User: The target is glutamate racemase from Clostridia: MKIGIYDSGIGGLSVLHRALKKMPEAEFIYYADTKHVPYGEKTREQIKGYVEEVLNFLIAKEVDAIVIACNTATSVATKEFRGEFAVPIVGMEPAVKRALKLYQDMQKRILVTATPVTIAGEKLHSLLEKVDTEHEVDLAPLPKLVRFAEAGRFQDPEVDEYLKNSLQSYTLNQYAAVVLGCTHFNYFKQSFRKIFPGEIHFVDGNEGTLRQLKRVLPEQTTPGEPSKVTYYFSGKPVDDEGMKKIQACMMQLDKVYEIK
The starting binder is a nanobody: QVQLVESGGALVQPGGSLRLSCAASGFSLSIGLVRWYRQAPGKEREWVAGMTPDGSSISYEDSVKGRFTISRDDARNTVYLQMNSLKPEDTAVYYCNVLGYVDYWGQGTQVTVSS

Predicted complex (target, then binder):
Amino acid sequence: MKIGIYDSGIGGLSVLHRALKKMPEAEFIYYADTKHVPYGEKTREQIKGYVEEVLNFLIAKEVDAIVIACNTATSVATKEFRGEFAVPIVGMEPAVKRALKLYQDMQKRILVTATPVTIAGEKLHSLLEKVDTEHEVDLAPLPKLVRFAEAGRFQDPEVDEYLKNSLQSYTLNQYAAVVLGCTHFNYFKQSFRKIFPGEIHFVDGNEGTLRQLKRVLPEQTTPGEPSKVTYYFSGKPVDDEGMKKIQACMMQLDKVYEIK
Amino acid sequence: QVQLVESGGALVQPGGSLRLSCAASGFSLSIGLVRWYRQAPGKEREWVAGMTPDGSSISYEDSVKGRFTISRDDARNTVYLQMNSLKPEDTAVYYCNVLGYVDYWGQGTQVTVSS
């Protein structure tokens, strides 16, 4: 079983990190479109073109399925668009519905953090119209977290300052949970915890996405081989710098995995 | 072709010590991020320790800090986990992982801590 995991950058490593725990027999190809990251600063038309290029690359590698591990790219790559390709393609599952279900009885609000493209997208707003009937959700664009993550700056005081300034107009004690609406935001759970006045919970789309992936995969794989991951940055096998970046990211994800 | 093989797992008494080894073949350990994971019965695999190739960053899961030490011998292409002051809750299968240009996993070695 060979699975392509695609993100604009290193944010999708959070999905891969979870997938390696849940699917230890699968082979993965991880693709980061580092040439065009951050997607949150691109037009929807540009993103659609990038997605098409990457999906074709992964299909040429003979993957059995593809995960678009980028919330921004998922918001652009509709089901109709994904249906044009020869393999199952799963996007990021939205986490806000789960967050509402988990925390609705706490009489507190949910803060959805995401990129500007995701927040402006019809997919998120259509979902909120269906599930946020009590209007408990606030939206916060945090595009600079993508740039911090891509620079490997996970525990930098400037990240803490950015979050404080970006969220200063929000009444932080009203929130039960933060939805990590971009895969890049999973690196920053420690920084989020510093700025909220009480214990804050985190919800992402990773489990839901992997459940959907398992649902669309052929059930029959031959177990027995340890998992293997091959890494590409914008169509090329990772070089020494790319390898070091992935190592730093995976080490950070190991540390923050336990923060719920 | 490529292999990671853990060894050194055993039955030990609480308070005892073990040293696990992970021998790499078919690739060079020297460029790899080395990690140890463990999986107790009925639980998910959990991270234990990690070490960057140049040794500049070493980190441990909180429950093993001060008791476990990760190390590497690049000349022997081997990773080690020295485990001291072992507790019954350390009972698990221990897995070696090396992330270089490719991410490889070992088959695991059983550690049992009981009287």
Where does it sit?

Model: Mainly on the target's helical stretch from D240 to Y257, also reaching V238 and D239 in a loop, K228 and V229 at a strand, and K21 and K22 on another helix. Numbering runs sequentially along each chain, not by an antibody scheme. All structures and binding effects here are computed, not measured.

User: The first step is Y104P in the binder's CDR3, where the tyrosine only grazes target K228. What is its effect on binding?

Model: Very unfavourable: predicted binding falls far below the start, which remains the reference, the best design so far. No reliable pose emerges. So little contact is at stake that proline more likely distorts the base of the loop.

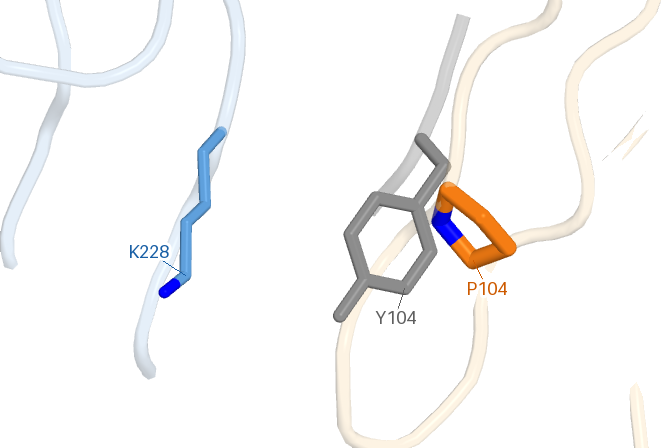
Y104P beside target K228, with the old side chain gray, the new one orange and target residues blue. In every panel, a dashed line is a polar contact in that particular model; a bond that most other predictions lack is treated as absent in the text.

User: Binder T52, in CDR2, rests against target M251. Does T52L hurt binding?

Model: No, it is predicted to help, and this becomes the reference. Leucine reaches target Q247 and A248 as well as M251, probably covering more nonpolar helix surface. Elsewhere, binder Y101 gains a hydrogen bond to the target's D239 backbone but loses its packing on D240, and binder D103 loses its backbone bond to target V229.

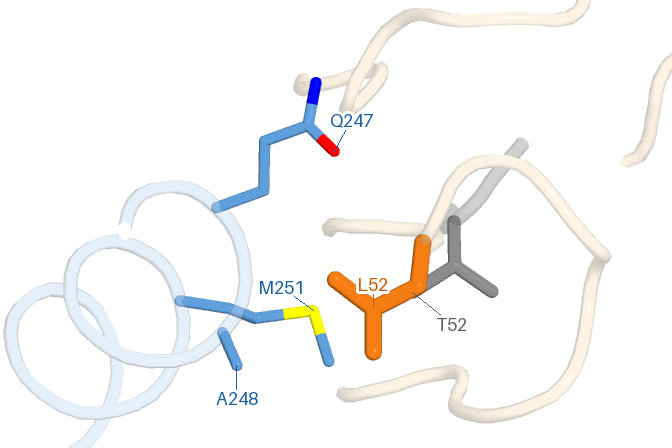
T52L with target Q247, A248 and M251.

User: With that leucine on those three residues, would L52I be a gain or a loss?

Model: A large predicted loss. Isoleucine keeps only M251, binder Y101 loses its D239 bond, and binder E61 comes near the like-charged target E258. Branching next to the backbone, as in threonine, seems to limit its reach.

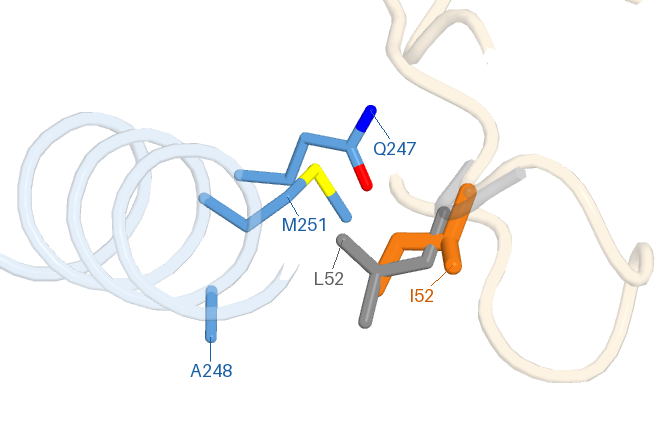
L52I with target Q247, A248 and M251.

User: How do P53M, S59W and Y101R look together? In CDR2, P53 touches target Q247, and S59 touches M251 and K255. In CDR3, Y101 lies on target M243 and hydrogen-bonds to the D239 and D240 backbone and the D240 side chain.

Model: Very poor; modelled binding deteriorates sharply. R101 forms a salt bridge with D240, but M53 has no lasting contact and W59 keeps only K255. Binder I31 and Y37 also lose hydrogen bonds to target Q247 and D254. The damage may lie in these scattered losses, but no single substitution can be blamed.

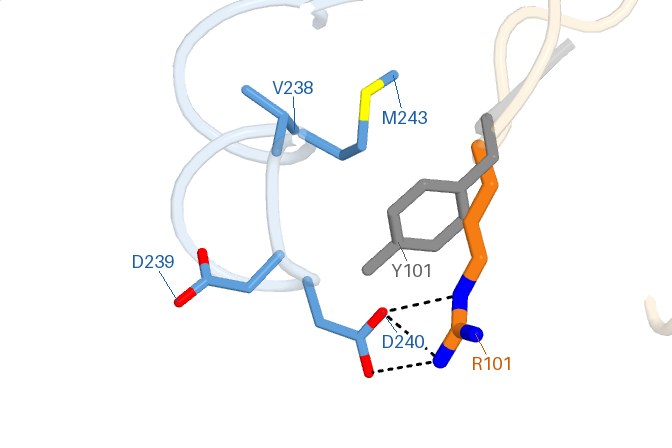
Y101R with target V238, D239, D240 and M243.

User: Binder V102, in CDR3, has no persistent target contact in the reference. Characterise the effect of V102Q.

Model: Neutral: predicted binding is about the same, and the reference stands. Glutamine finds no stable partner either, which probably explains the tolerance.

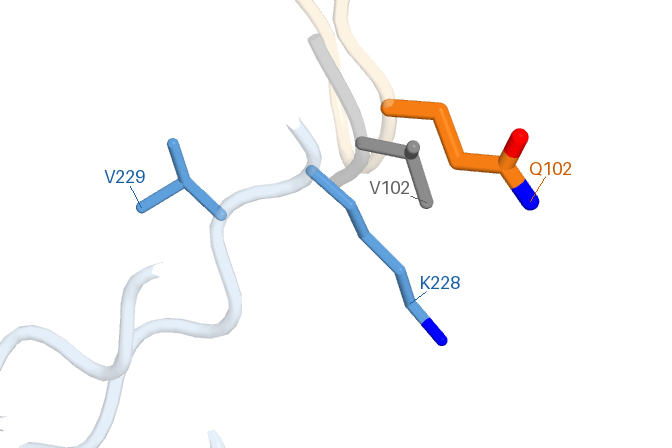
V102Q with target K228 and V229.

User: Binder G100, also in CDR3, brushes target M243 and Q247. Before I order G100I, does it hurt binding?

Model: Yes, binding is expected to suffer. Isoleucine still only skims those residues, and although binder L99 picks up M243, Y101 loses its D239 bond. Glycine's flexibility may help seat the neighbouring tyrosine.

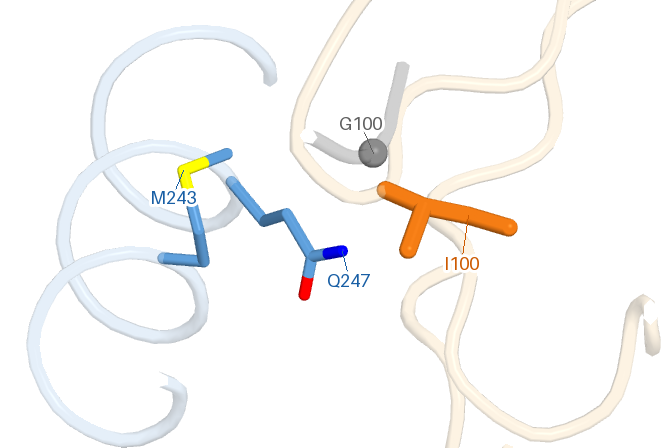
G100I with target M243 and Q247.

User: Would Y101E be a gain or a loss, given the tyrosine's contacts with target D239, D240 and M243?

Model: A heavy loss in the prediction. Glutamate hardly touches target V229 and M243, and the hydrogen bonds vanish. A negative charge is probably unwelcome beside two aspartates.

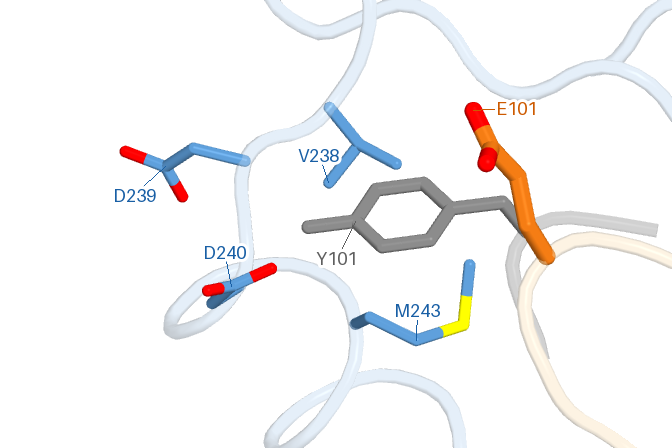
Y101E with target V238, D239, D240 and M243.

User: How does G100L look, again replacing the glycine that brushes target M243 and Q247?

Model: Poor; computed binding weakens. Leucine makes only glancing contact with target Y231, M243 and Q247, while binder Y101 loses its bonds to the D239 backbone and D240 side chain. Again, bulk here appears to unsettle the tyrosine.

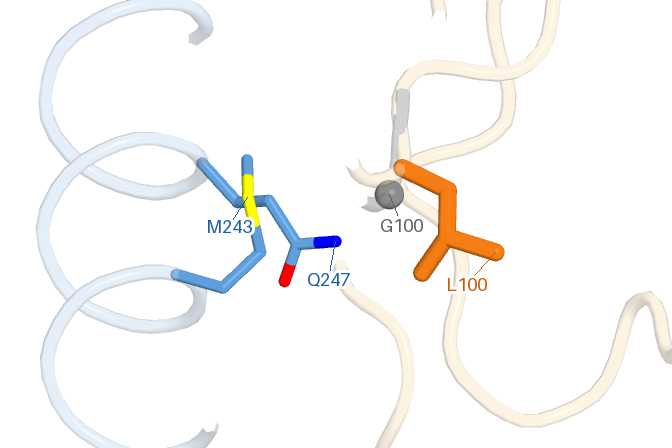
G100L with target M243 and Q247.

User: Binder R35, in CDR1, forms a salt bridge with target D254. What is the effect of R35Y?

Model: Strongly unfavourable: predicted binding drops steeply, and the binder has no dependable placement. Tyrosine cannot pair charges with D254, suggesting that the bridge anchors the interface, though the ring may also fit badly.

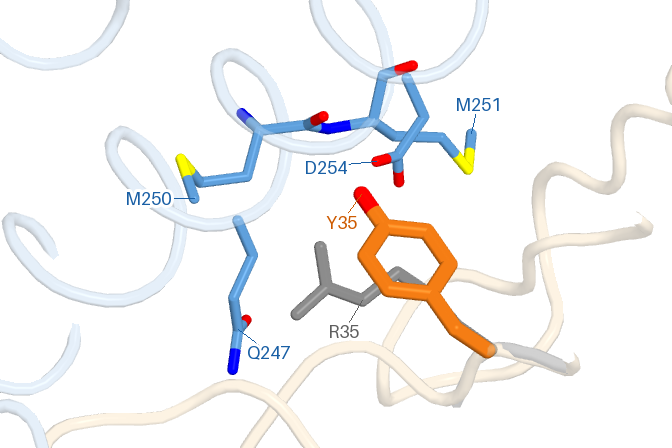
R35Y laid onto the reference pose, with target Q247, M250, M251 and D254.

User: Does Y101V hurt binding? It replaces the ring that lies on target M243 and bonds to D239 and D240.

Model: Yes, modelled binding suffers badly. Valine just grazes target V229 and M243. It is short and has no polar tip, so it probably cannot engage the acidic patch.

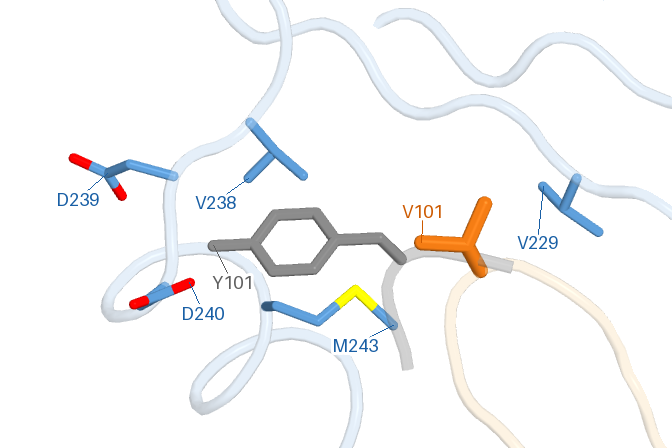
Y101V with target V229, V238, D239, D240 and M243.

User: And Y101W, in place of those same tyrosine contacts: gain or loss?

Model: A predicted loss, though milder than with valine. Tryptophan lies against target V238, D239 and M243 but makes none of the hydrogen bonds. Packing seems to supply only part of what this position needs.

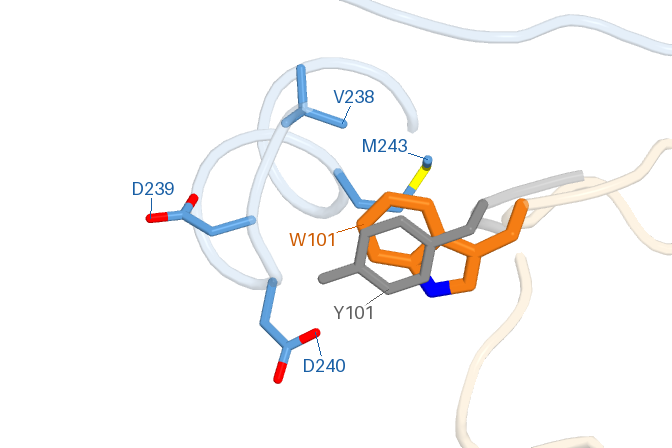
Y101W with target V238, D239, D240 and M243.

User: How do R35L, L52V and S59Q look together? R35 bridges to target D254, L52 covers Q247, A248 and M251, and S59 touches M251 and K255.

Model: Very poor; expected binding falls a long way, and the pose shifts. Q59 stays on M251 and hydrogen-bonds to K255, but L35 scarcely meets D254, V52 only skims A248 and M251, and binder Y101 loses two hydrogen bonds. Both the missing bridge and the short, branched valine are plausible causes, but their effects cannot be separated.

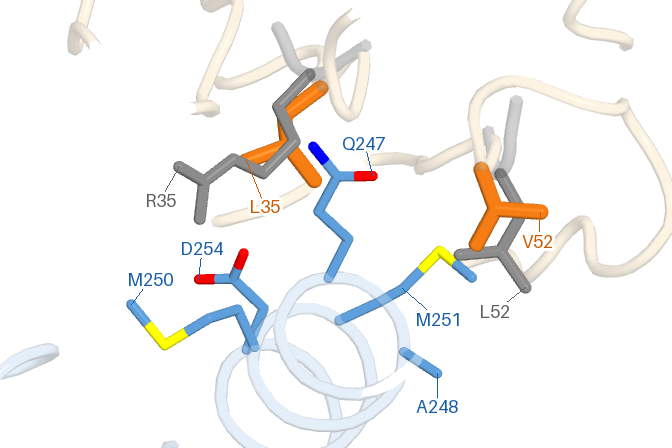
L52V and R35L with target Q247, A248, M250, M251 and D254.

User: Characterise R35Q, I58F and Y101H together. R35 pairs with target D254, I58 in CDR2 has no regular contact, and Y101 holds D239, D240 and M243.

Model: Unfavourable: predicted binding declines. Q35 hardly reaches D254, and F58 finds no lasting partner. H101 packs against target V238, D239 and M243 and hydrogen-bonds to D240, without the backbone bonds. The lost salt bridge may contribute, but the step does not isolate it.

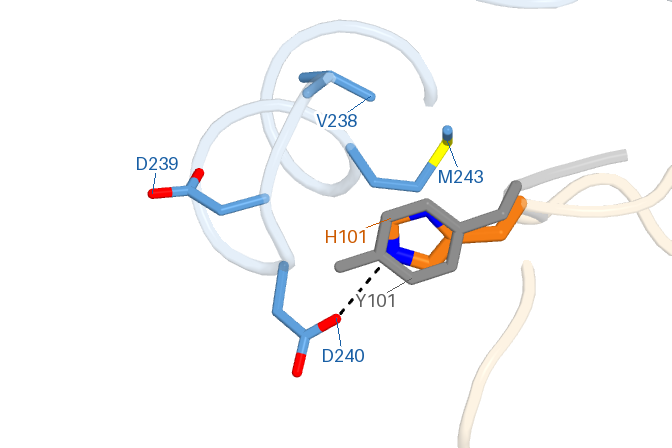
Y101H with target V238, D239, D240 and M243.

User: Does Y101I hurt binding, compared with tyrosine on target D239, D240 and M243?

Model: Yes, severely, by the prediction. Isoleucine retains only M243, and binder P53 comes off target Q247. As with valine, a purely nonpolar side chain likely leaves the aspartates without a partner.

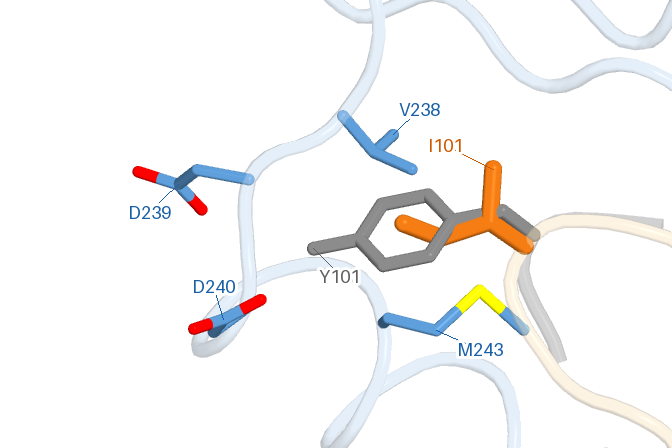
Y101I with target V238, D239, D240 and M243.

User: Would G100I, Y101R and V102Q together be a gain or a loss? G100 brushes target M243 and Q247, Y101 holds D239, D240 and M243, and V102 has no steady partner.

Model: A predicted gain, and all three join T52L in the reference. The I100 backbone hydrogen-bonds to target Q247. R101 forms a salt bridge with D240, bonds to the V238 backbone and lies on M243. Q102 meets target K228, while binder P53 leaves Q247.

Alone, G100I is unfavourable and V102Q neutral, and Y101R also appears in the unfavourable set with P53M and S59W, so the credit belongs to the combination. Perhaps flexible arginine suits a loop shape that tyrosine does not.

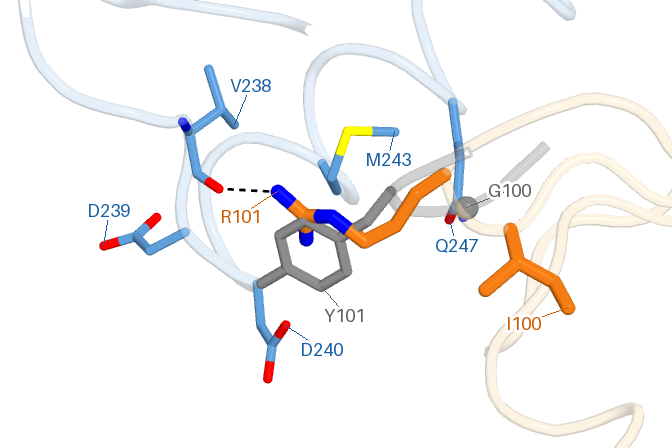
Y101R and G100I with target V238, D239, D240, M243 and Q247.

User: How does V34S look? This binder CDR1 valine makes no sustained target contact.

Model: Promising: computed binding improves, making this the reference. Serine has no sustained contact either, so the contacts do not explain the gain. An indirect effect on neighbouring L33 and R35 is only a guess.

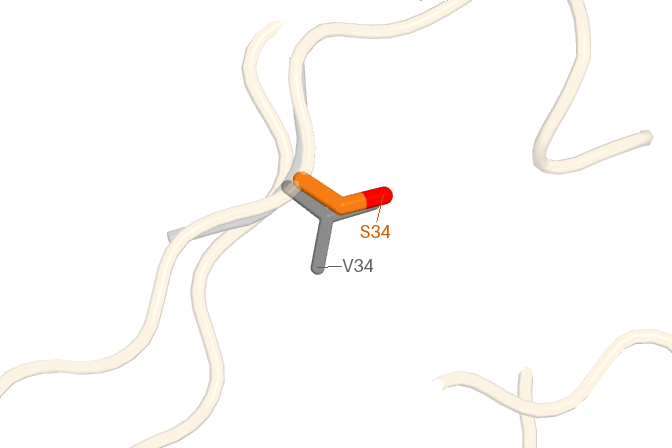
V34S, with no target residue close enough to be drawn.

User: Which design is best overall?

Model: The one carrying V34S, T52L, G100I, Y101R and V102Q. It is predicted to bind far better than the start, with a confidently modelled interface.
Its sequence is: QVQLVESGGALVQPGGSLRLSCAASGFSLSIGLSRWYRQAPGKEREWVAGMLPDGSSISYEDSVKGRFTISRDDARNTVYLQMNSLKPEDTAVYYCNVLIRQDYWGQGTQVTVSS

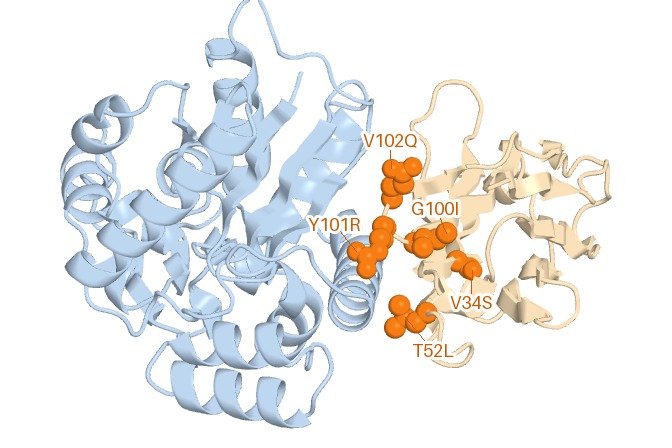
The whole final complex, with the target pale blue, the binder pale orange and side chains that differ from the start as orange spheres.

User: What does this target want from a binder?

Model: The predictions favor nonpolar cover along the helix with positive charges at either end. Binder R35 pairs with target D254, and every design that replaces it fares worse. Binder 52 prefers leucine, spanning target Q247, A248 and M251, over threonine or isoleucine. Binder 101 does best with a long side chain that lies on target M243 and donates hydrogen bonds around D240: tyrosine, or arginine when accompanied by I100 and Q102.

Other contacts persist but are untested by substitution. Binder L33 and L99 cover target Q247 and M250, the backbones of I31 and L99 bond to Q247, and framework W47 lies on D254 and K255. Serine is favored over valine at binder 34, for unclear reasons.

On the binder, the predictions argue against proline at 104, acidic or branched aliphatic residues at 101, and isoleucine or leucine at 100 while 101 is tyrosine. They also favor judging neighbouring CDR3 substitutions together, since one that costs binding alone can belong to a better loop.